The target is an acylphosphatase from Sophophora: MTSQETQTEGERRRVTLPSSTPDKGTPSKKGSEEPNRISNTEFQKRVTSDRSDEPVFSCQFEVFGIVQGVSFRMYTLRRAQKLGVRGWCKNTNENTVKGEIQAHRHSFESMRLWLKHTGSPTSRIDKCIFSETTELSEFTFTNFSIVVD

The starting design is a nanobody, numbered sequentially rather than by an antibody scheme: EVQLVESGGGLVQPGGSLRLSCAASGVTFSPDLMGWFRQAPGKGREFVATHDDFDGTDRTNYADSVKGRFTISRDNAGNSVYLQMNSLRAEDTAVYYCLFINYGGPPSSSSGFYWGQGTQVTVSS

Structure prediction before any mutation:
């Protein structure tokens, strides 16, 4: 599992999904601290193995409420793995959970529904803010991971 | 071909009850998620309730506006989902859509989002 980091400007396109559930919020941005982010070089090698004619949708999220100390990140990871959602999530110092999700349309919409309305069994979701959705030609993460500081 | 047909809508007075049904045909799998959404005139589609059996935890979730008044359930064969709506209010007036989601796993031969055609619920005195 080796990658050479070569910086190429990614192609992000603004997309409005037909779903009626997206909130327009801007979660705090995090840089390249995500260990599972695909480098530009590795990305090029992987393009031919994905379903290249299906778009990948991407957004950031932040979940407010009783969402820390309730296994929220663990359940997010488990759901993402089953849905084929890639990205990351983490606890914040503001008692929220934030992250980024990437998936094909149906998995993307299902993950957003879960983040907004379901959560872990003992959590209480007071609101969930999503950034604007962008469309990518391929995934830029290898899996879904929990980020710890 | 998966087809979803809602039924059970109609006109009801405030405080009344309705039971919505959604029957699926062409389904050879147990859906990972079944749910109900609604759309009032001039508004976007709004979450109402889900039954989530995707990870084996068998959970139900409700929008705050319907919690305690609406109950989602499914039949034993997993081909139908229901929404029992009690203590109806004018604000519940909408077209109600059922949703089945399958994310592709054994023994499923199909995946995706499947929406029904909708059934009108009108709460008016």
């Amino acid at each position: 599992m080796t990658s050479q980091e070569t910086q190429t400007e990614g192609e992000r396109r603004r997309v409005t999904l037909p779903s009626s559930t997206p909130d327009k919020g801007t979660p705090s941005k995090k840089g390249s601290e995500e260990p599972n982010r695909i480098s530009n070089t590795e990305f090029q090698k992987r393009v031919t193995s994905d379903r290249s004619d299906e778009p990948v949708f991407s957004c950031q999220f932040e979940v407010f409420g009783i969402v820390q100390g309730v296994s929220f990140r663990m359940y997010t990871l488990r759901r993402a793995q089953k849905l084929g959602v890639r990205g990351w999530c983490k606890n914040t110092n503001e008692n929220t959970v934030k992250g980024e999700i990437q998936a094909h349309r149906h998995s993307f919409e299902s993950m957003r529904l879960w983040l907004k309305h379901t959560g872990s069994p003992t959590s209480r979701i007071d609101k969930c803010i999503f950034s604007e959705t962008t469309e990518l030609s391929e995934f830029t993460f290898t899996n879904f991971s929990i980020v710890v500081d | 071909e998966v087809q979803l047909v809602e039924s059970g809508g109609g006109l009801v007075q405030p405080g009344g009850s309705l039971r919505l049904s959604c029957a699926a045909s062409g389904v050879t799998f147990s859906p990972d998620l079944m749910g109900w959404f609604r759309q009032a005139p001039g508004k976007g589609r709004e979450f109402v309730a889900t039954h989530d059996d995707f990870d084996g935890t068998d959970r139900t979730n409700y929008a705050d506006s319907v919690k305690g008044r609406f109950t989602i359930s499914r039949d034993n064969a997993g081909n139908s989902v229901y929404l029992q709506m009690n203590s109806l209010r004018a604000e519940d007036t909408a077209v109600y859509y059922c949703l089945f989601i399958n994310y592709g796993g054994p023994p499923s031969s199909s995946s995706g989002f499947y929406w029904g055609q909708g059934t009108q619920v009108t709460v008016s005195s």

All structures here are computer models, and every effect on binding is a prediction drawn from them, not a measurement.

The nanobody sits against two target helices and an adjoining loop. In CDR2, Asp52 forms a salt bridge with target Arg79, Phe54 lies against Arg79 and Lys82, and Arg59 reaches the stretch from Thr118 to Pro121. Framework residues Phe37, Phe47 and Asn61 meet target Leu113, His117 and Thr118, respectively. In CDR3, Tyr103 rests on target Leu83, while Phe113 covers His106, Glu109 and Ser110.

## Mutant 1: T50I and S109N

Together, T50I and S109N are predicted to be helpful. Position 50 in CDR2 grazes target Thr118 as threonine, and both His117 and Thr118 as isoleucine. Position 109 in CDR3 makes no lasting contact either way. The pose shifts: binder Asn61 trades its hydrogen bond to Thr118 for one to the His117 backbone, and Phe113 gains target Leu113. Neither edit can be credited alone, and both enter the working design.

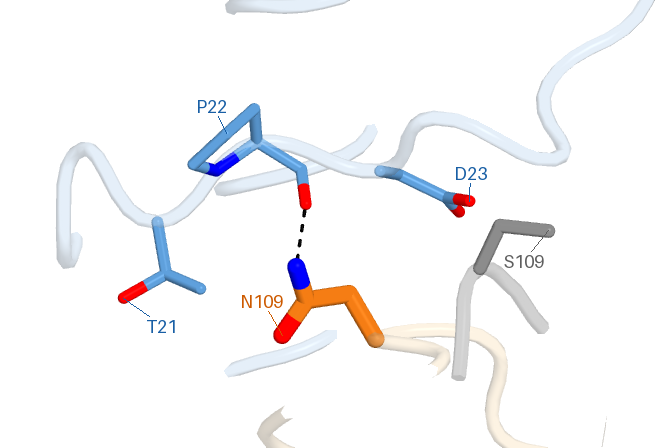
S109N near target Thr21, Pro22 and Asp23, with the old side chain gray, the new one orange and the target blue. Each close-up shows one of several predicted models, with close polar atoms joined by dashes; the discussion ignores those that don't recur across predictions.

## Mutant 2: F54K

F54K is predicted to be very harmful, leaving no reliable pose. The binder's Phe54 lies against target Arg79 and Lys82, whose long side chains offer a surface for a ring. Lysine removes that ring and probably brings unwelcome positive charge.

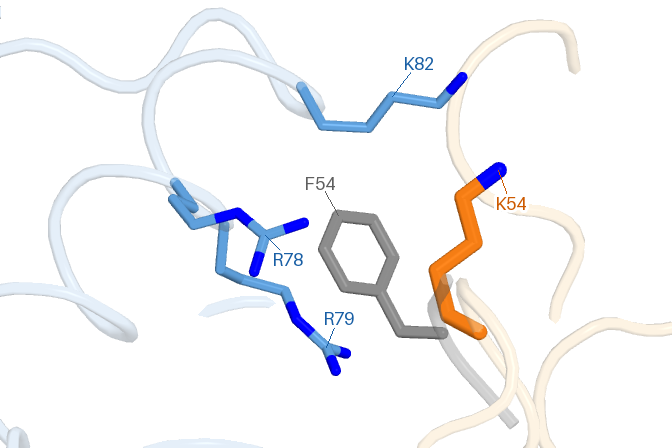
F54K overlaid on the earlier pose, with target Arg78, Arg79 and Lys82.

## Mutant 3: D52G

The models predict D52G to be severely harmful, and cannot place the binder with confidence. In the working design, Asp52 pairs with target Arg79 and hydrogen-bonds to Thr118. Glycine can do neither, which suggests that the carboxylate anchors CDR2.

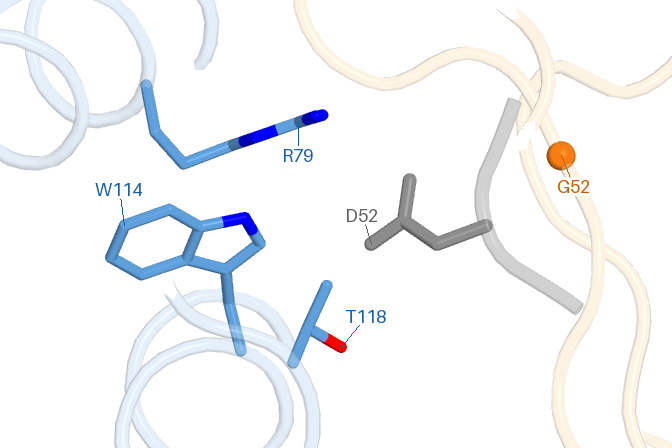
D52G with target Arg79, Trp114 and Thr118.

## Mutant 4: I50L and D52G

Combining I50L with D52G is predicted to be very harmful. No dependable pose emerges. Binder Ile50 only brushes target His117 and Thr118, and leucine cannot replace the Asp52 salt bridge. D52G alone is enough for this result, so the effect of I50L is unknown.

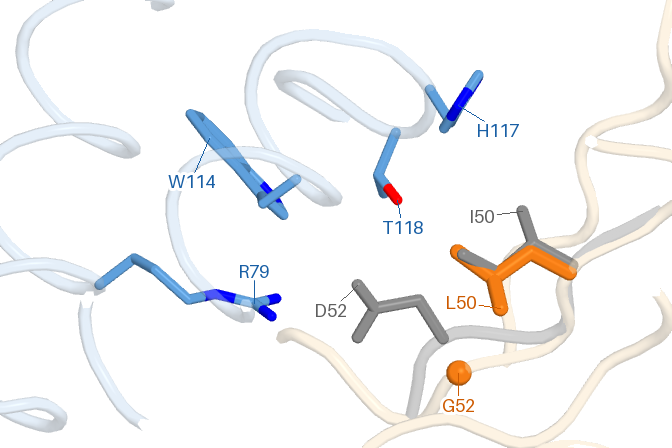
I50L and D52G overlaid on the earlier pose, with target Arg79, Trp114, His117 and Thr118.

## Mutant 5: R59N

R59N is predicted to be strongly harmful, with the binder's placement uncertain. Its Arg59 lies along target Thr118 and Pro121 and hydrogen-bonds to the Gly119 backbone. Asparagine removes a positive charge close to target Arg79, but may be too short to reach the loop.

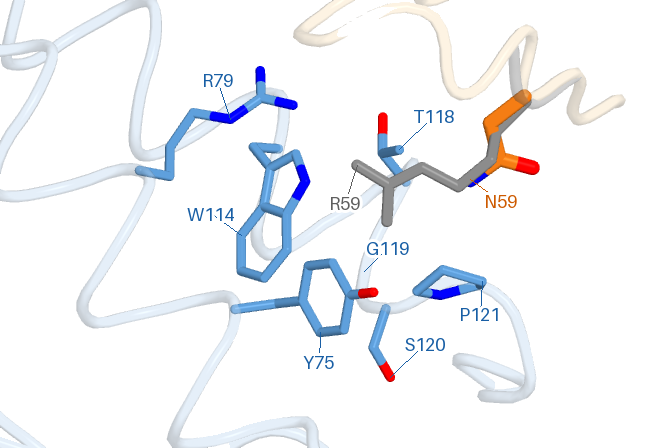
R59N overlaid on the earlier pose, with target Arg79 and Thr118 through Pro121.

## Mutant 6: S108N and N109G

The pair S108N and N109G is predicted to be harmless, with no clear gain. Neither CDR3 position holds a steady target contact before or after. The pose moves and binder Arg59 adds hydrogen bonds to the backbone of target Ser120, Pro121 and Ser123, yet the working design stays as it is.

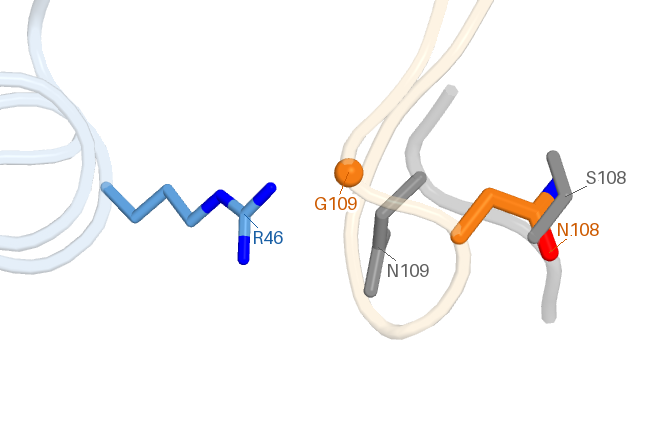
S108N and N109G near target Arg46, with the old binder overlaid on the new pose.

## Mutant 7: D52H

For D52H, the prediction is very harmful, and no trustworthy pose remains. Histidine can hydrogen-bond, but it is bulkier than the binder's aspartate and lacks the negative charge that pairs with target Arg79. As with glycine, the missing salt bridge is a likely cause.

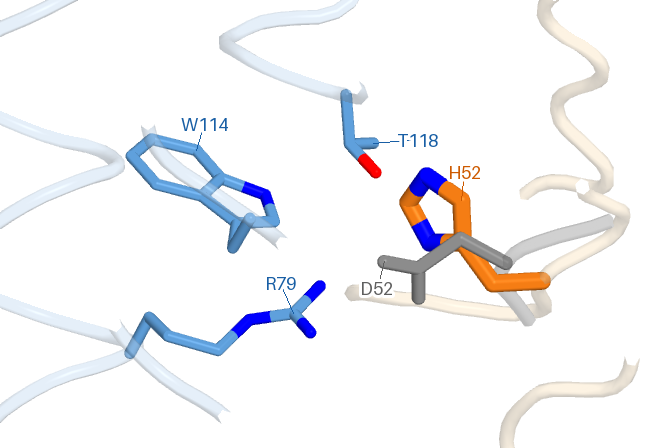
D52H overlaid on the earlier pose, with target Arg79, Trp114 and Thr118.

## Mutant 8: R59S

R59S is predicted to be severely harmful and leaves the pose unresolved. Like asparagine, serine is polar but short. It probably cannot reproduce the way binder Arg59 both rests on target Pro121 and donates a hydrogen bond to the Gly119 backbone.

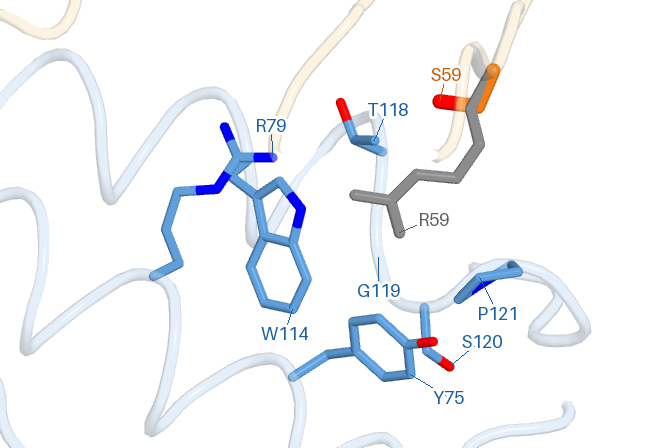
R59S overlaid on the earlier pose, with target Arg79 and Thr118 through Pro121.

## Mutant 9: G104R and F113D

G104R with F113D is predicted to be very harmful, giving no convincing pose. In CDR3, Gly104 has no stable contact, whereas Phe113 covers target His106, Glu109 and Leu113. Aspartate would strip away that nonpolar surface and put an acid near Glu109. Arginine might also disturb the loop, and the two effects cannot be separated.

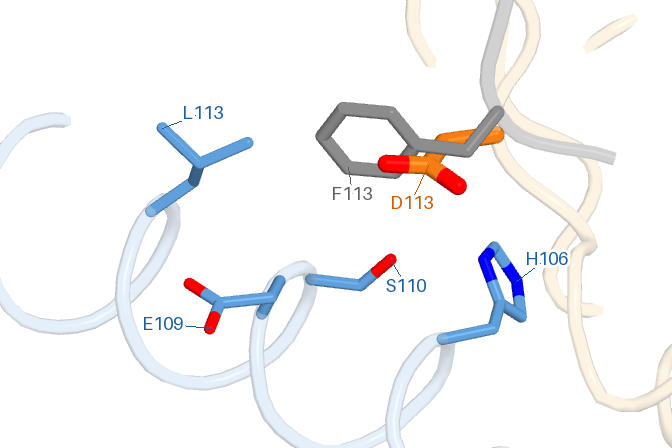
F113D with target His106, Glu109, Ser110 and Leu113.

## Mutant 10: Y103F

Y103F is predicted to be harmless, faring about the same as the working design. Binder Tyr103 hydrogen-bonds to target Arg79 and presses against Arg79, Leu83 and Ser110. Phenylalanine keeps only Leu83 and Ser110, while binder Arg59 gains hydrogen bonds to the target backbone. The hydroxyl seems dispensable, but the edit is not kept.

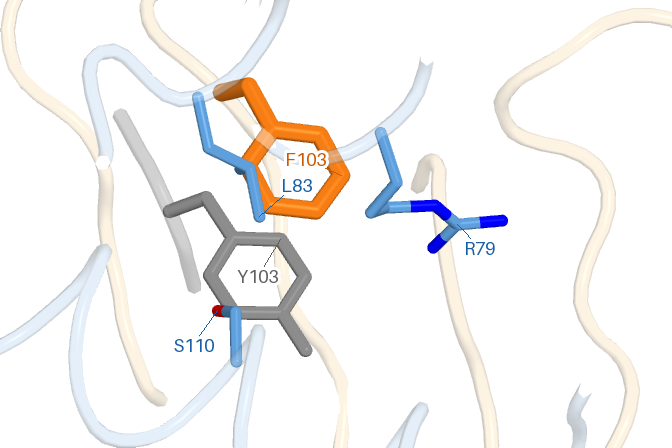
Y103F with target Arg79, Leu83 and Ser110.

## Mutant 11: R59Y and S108F

Made together, R59Y and S108F are predicted to be strongly harmful. The binder finds no reliable placement. Its Ser108 has no steady contact to lose, while tyrosine lacks the flexible, hydrogen-bond-rich side chain that Arg59 extends to the target loop. That fits the other edits at 59, though S108F may contribute.

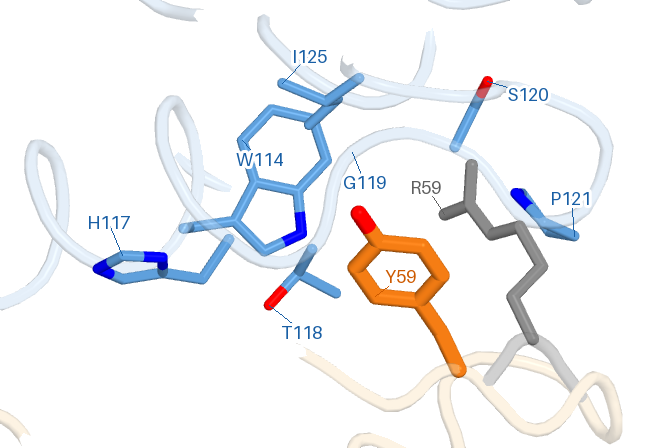
R59Y with target Trp114 and His117 through Pro121.

## Mutant 12: I101Q

I101Q is predicted to be harmful. Ile101 in CDR3 lightly touches target Ser110 and Leu113, while glutamine, in a shifted pose, sits against Ser110 and hydrogen-bonds to it. The new bond may not repay the cost of taking a polar amide out of water.

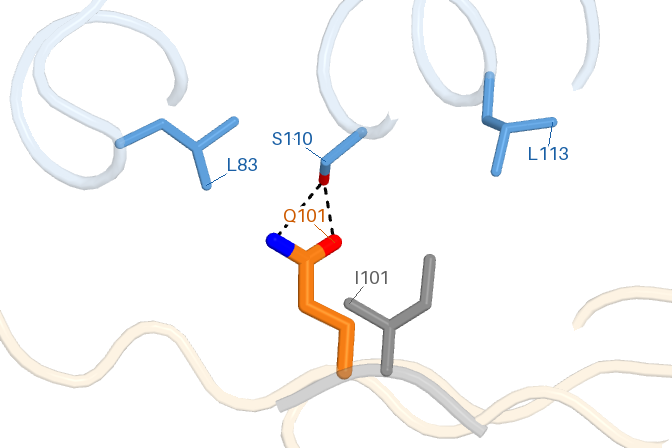
I101Q with target Leu83, Ser110 and Leu113.

## Mutant 13: F54I and F113Y

The combination of F54I and F113Y is predicted to be very harmful, with no credible pose. Isoleucine removes the binder's ring from target Arg79 and Lys82, and tyrosine adds a hydroxyl near target His106, Glu109 and Leu113. Either could be responsible, although ring loss at 54 is shared with F54K.

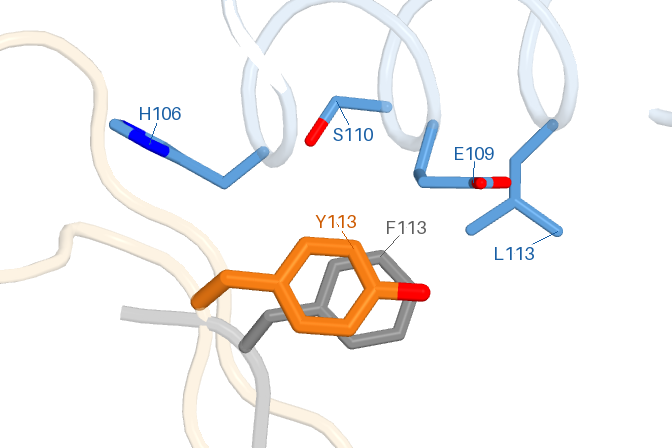
F113Y with target His106, Glu109, Ser110 and Leu113.

## Mutant 14: Y103I and F113L

Y103I and F113L are jointly predicted to be helpful. Binder Ile103 gives up the tyrosine's hydrogen bond and its contact with target Ser110, but keeps Arg79 and Leu83 and adds Lys82. Binder Leu113 retains only target Glu109. As the pose shifts, the binder's Asp52 gains a hydrogen bond to target Trp114, and its Ile101 settles onto Ser110. Smaller nonpolar side chains may allow a better fit. Both edits join the working design.

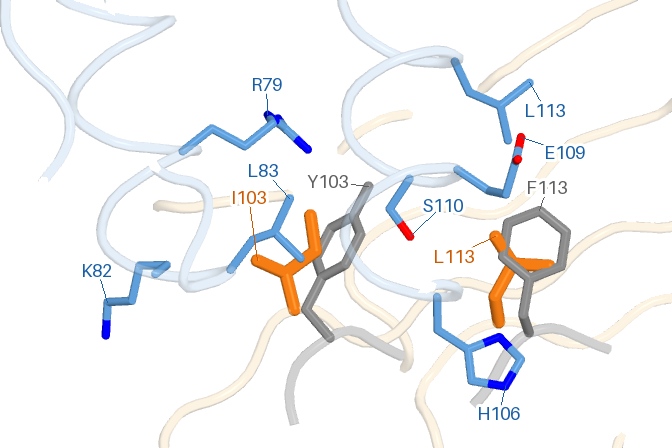
Y103I and F113L with target Arg79, Lys82, Leu83, His106, Glu109, Ser110 and Leu113.

## Mutant 15: D55E

D55E is predicted to be helpful and is carried forward. This CDR2 position forms a salt bridge with target Arg78 both before and after, so the contacts do not explain the gain. Glutamate's extra methylene may let the charges meet with less strain.

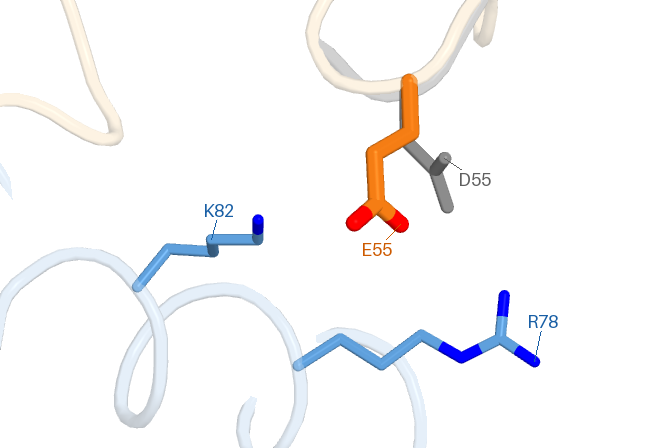
D55E with target Arg78 and Lys82, the old binder overlaid on the new pose.

## Mutant 16: L33F and F54L

L33F plus F54L is predicted to be very harmful. In CDR1, Leu33 skims target Arg79 and Thr118, whereas phenylalanine leans on Arg79. At binder position 54, leucine keeps target Arg79 and Lys82 but exchanges Arg78 for Leu83. The pose shifts, parting binder Phe37 from His117, Thr57 from Tyr75 and Ile103 from Arg79. Crowding at 33 or ring loss at 54 could be the cause.

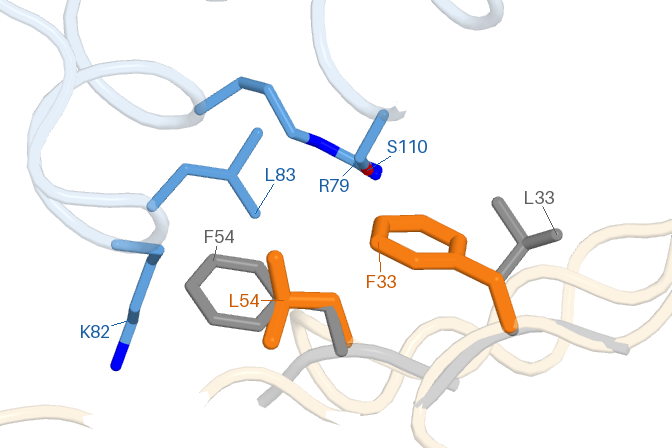
L33F and F54L with target Arg79, Lys82, Leu83 and Ser110, the old binder overlaid on the new pose.

## The final design

Mutant 15 is the best overall, carrying T50I, D55E, Y103I, S109N and F113L. It has a confidently modelled interface and is predicted to bind far better than the start.

Its sequence is: EVQLVESGGGLVQPGGSLRLSCAASGVTFSPDLMGWFRQAPGKGREFVAIHDDFEGTDRTNYADSVKGRFTISRDNAGNSVYLQMNSLRAEDTAVYYCLFINIGGPPSNSSGLYWGQGTQVTVSS

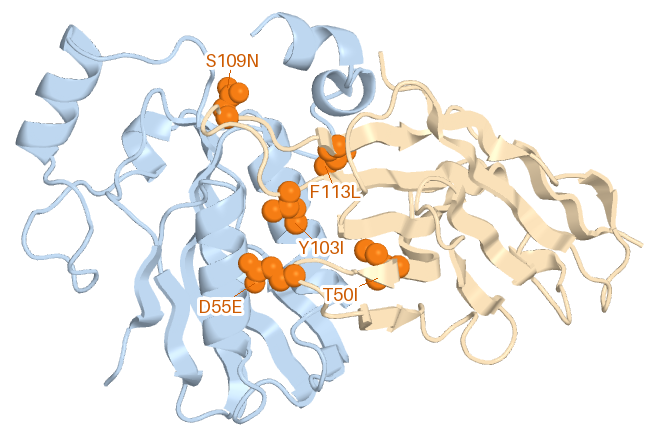
The final complex, with the target pale blue, the binder pale orange and the changed side chains as orange spheres.

## What the target wants

The predictions favor a CDR2 that complements the target's basic helix: Asp52 for Arg79, Glu55 for Arg78, and Phe54 lying across both arginines and Lys82. They also favor the long Arg59, which hydrogen-bonds to the target backbone at Thr118, Pro121 and Ser123.

In CDR3, they favor aliphatic side chains: Ile101 on target Ser110, Ile103 on Arg79, Lys82 and Leu83, and the binder's Leu113 on Glu109 and Ser110, the last two edits tested only as a pair. Framework Phe37 and Phe47, never varied, cover target His117.

The models argue against removing the acid at binder position 52, shortening Arg59 or making 101 polar. Every mutant lacking the ring at 54 also fares much worse, though only lysine is tested alone. An added hydrogen bond is not in itself a sign of better predicted binding.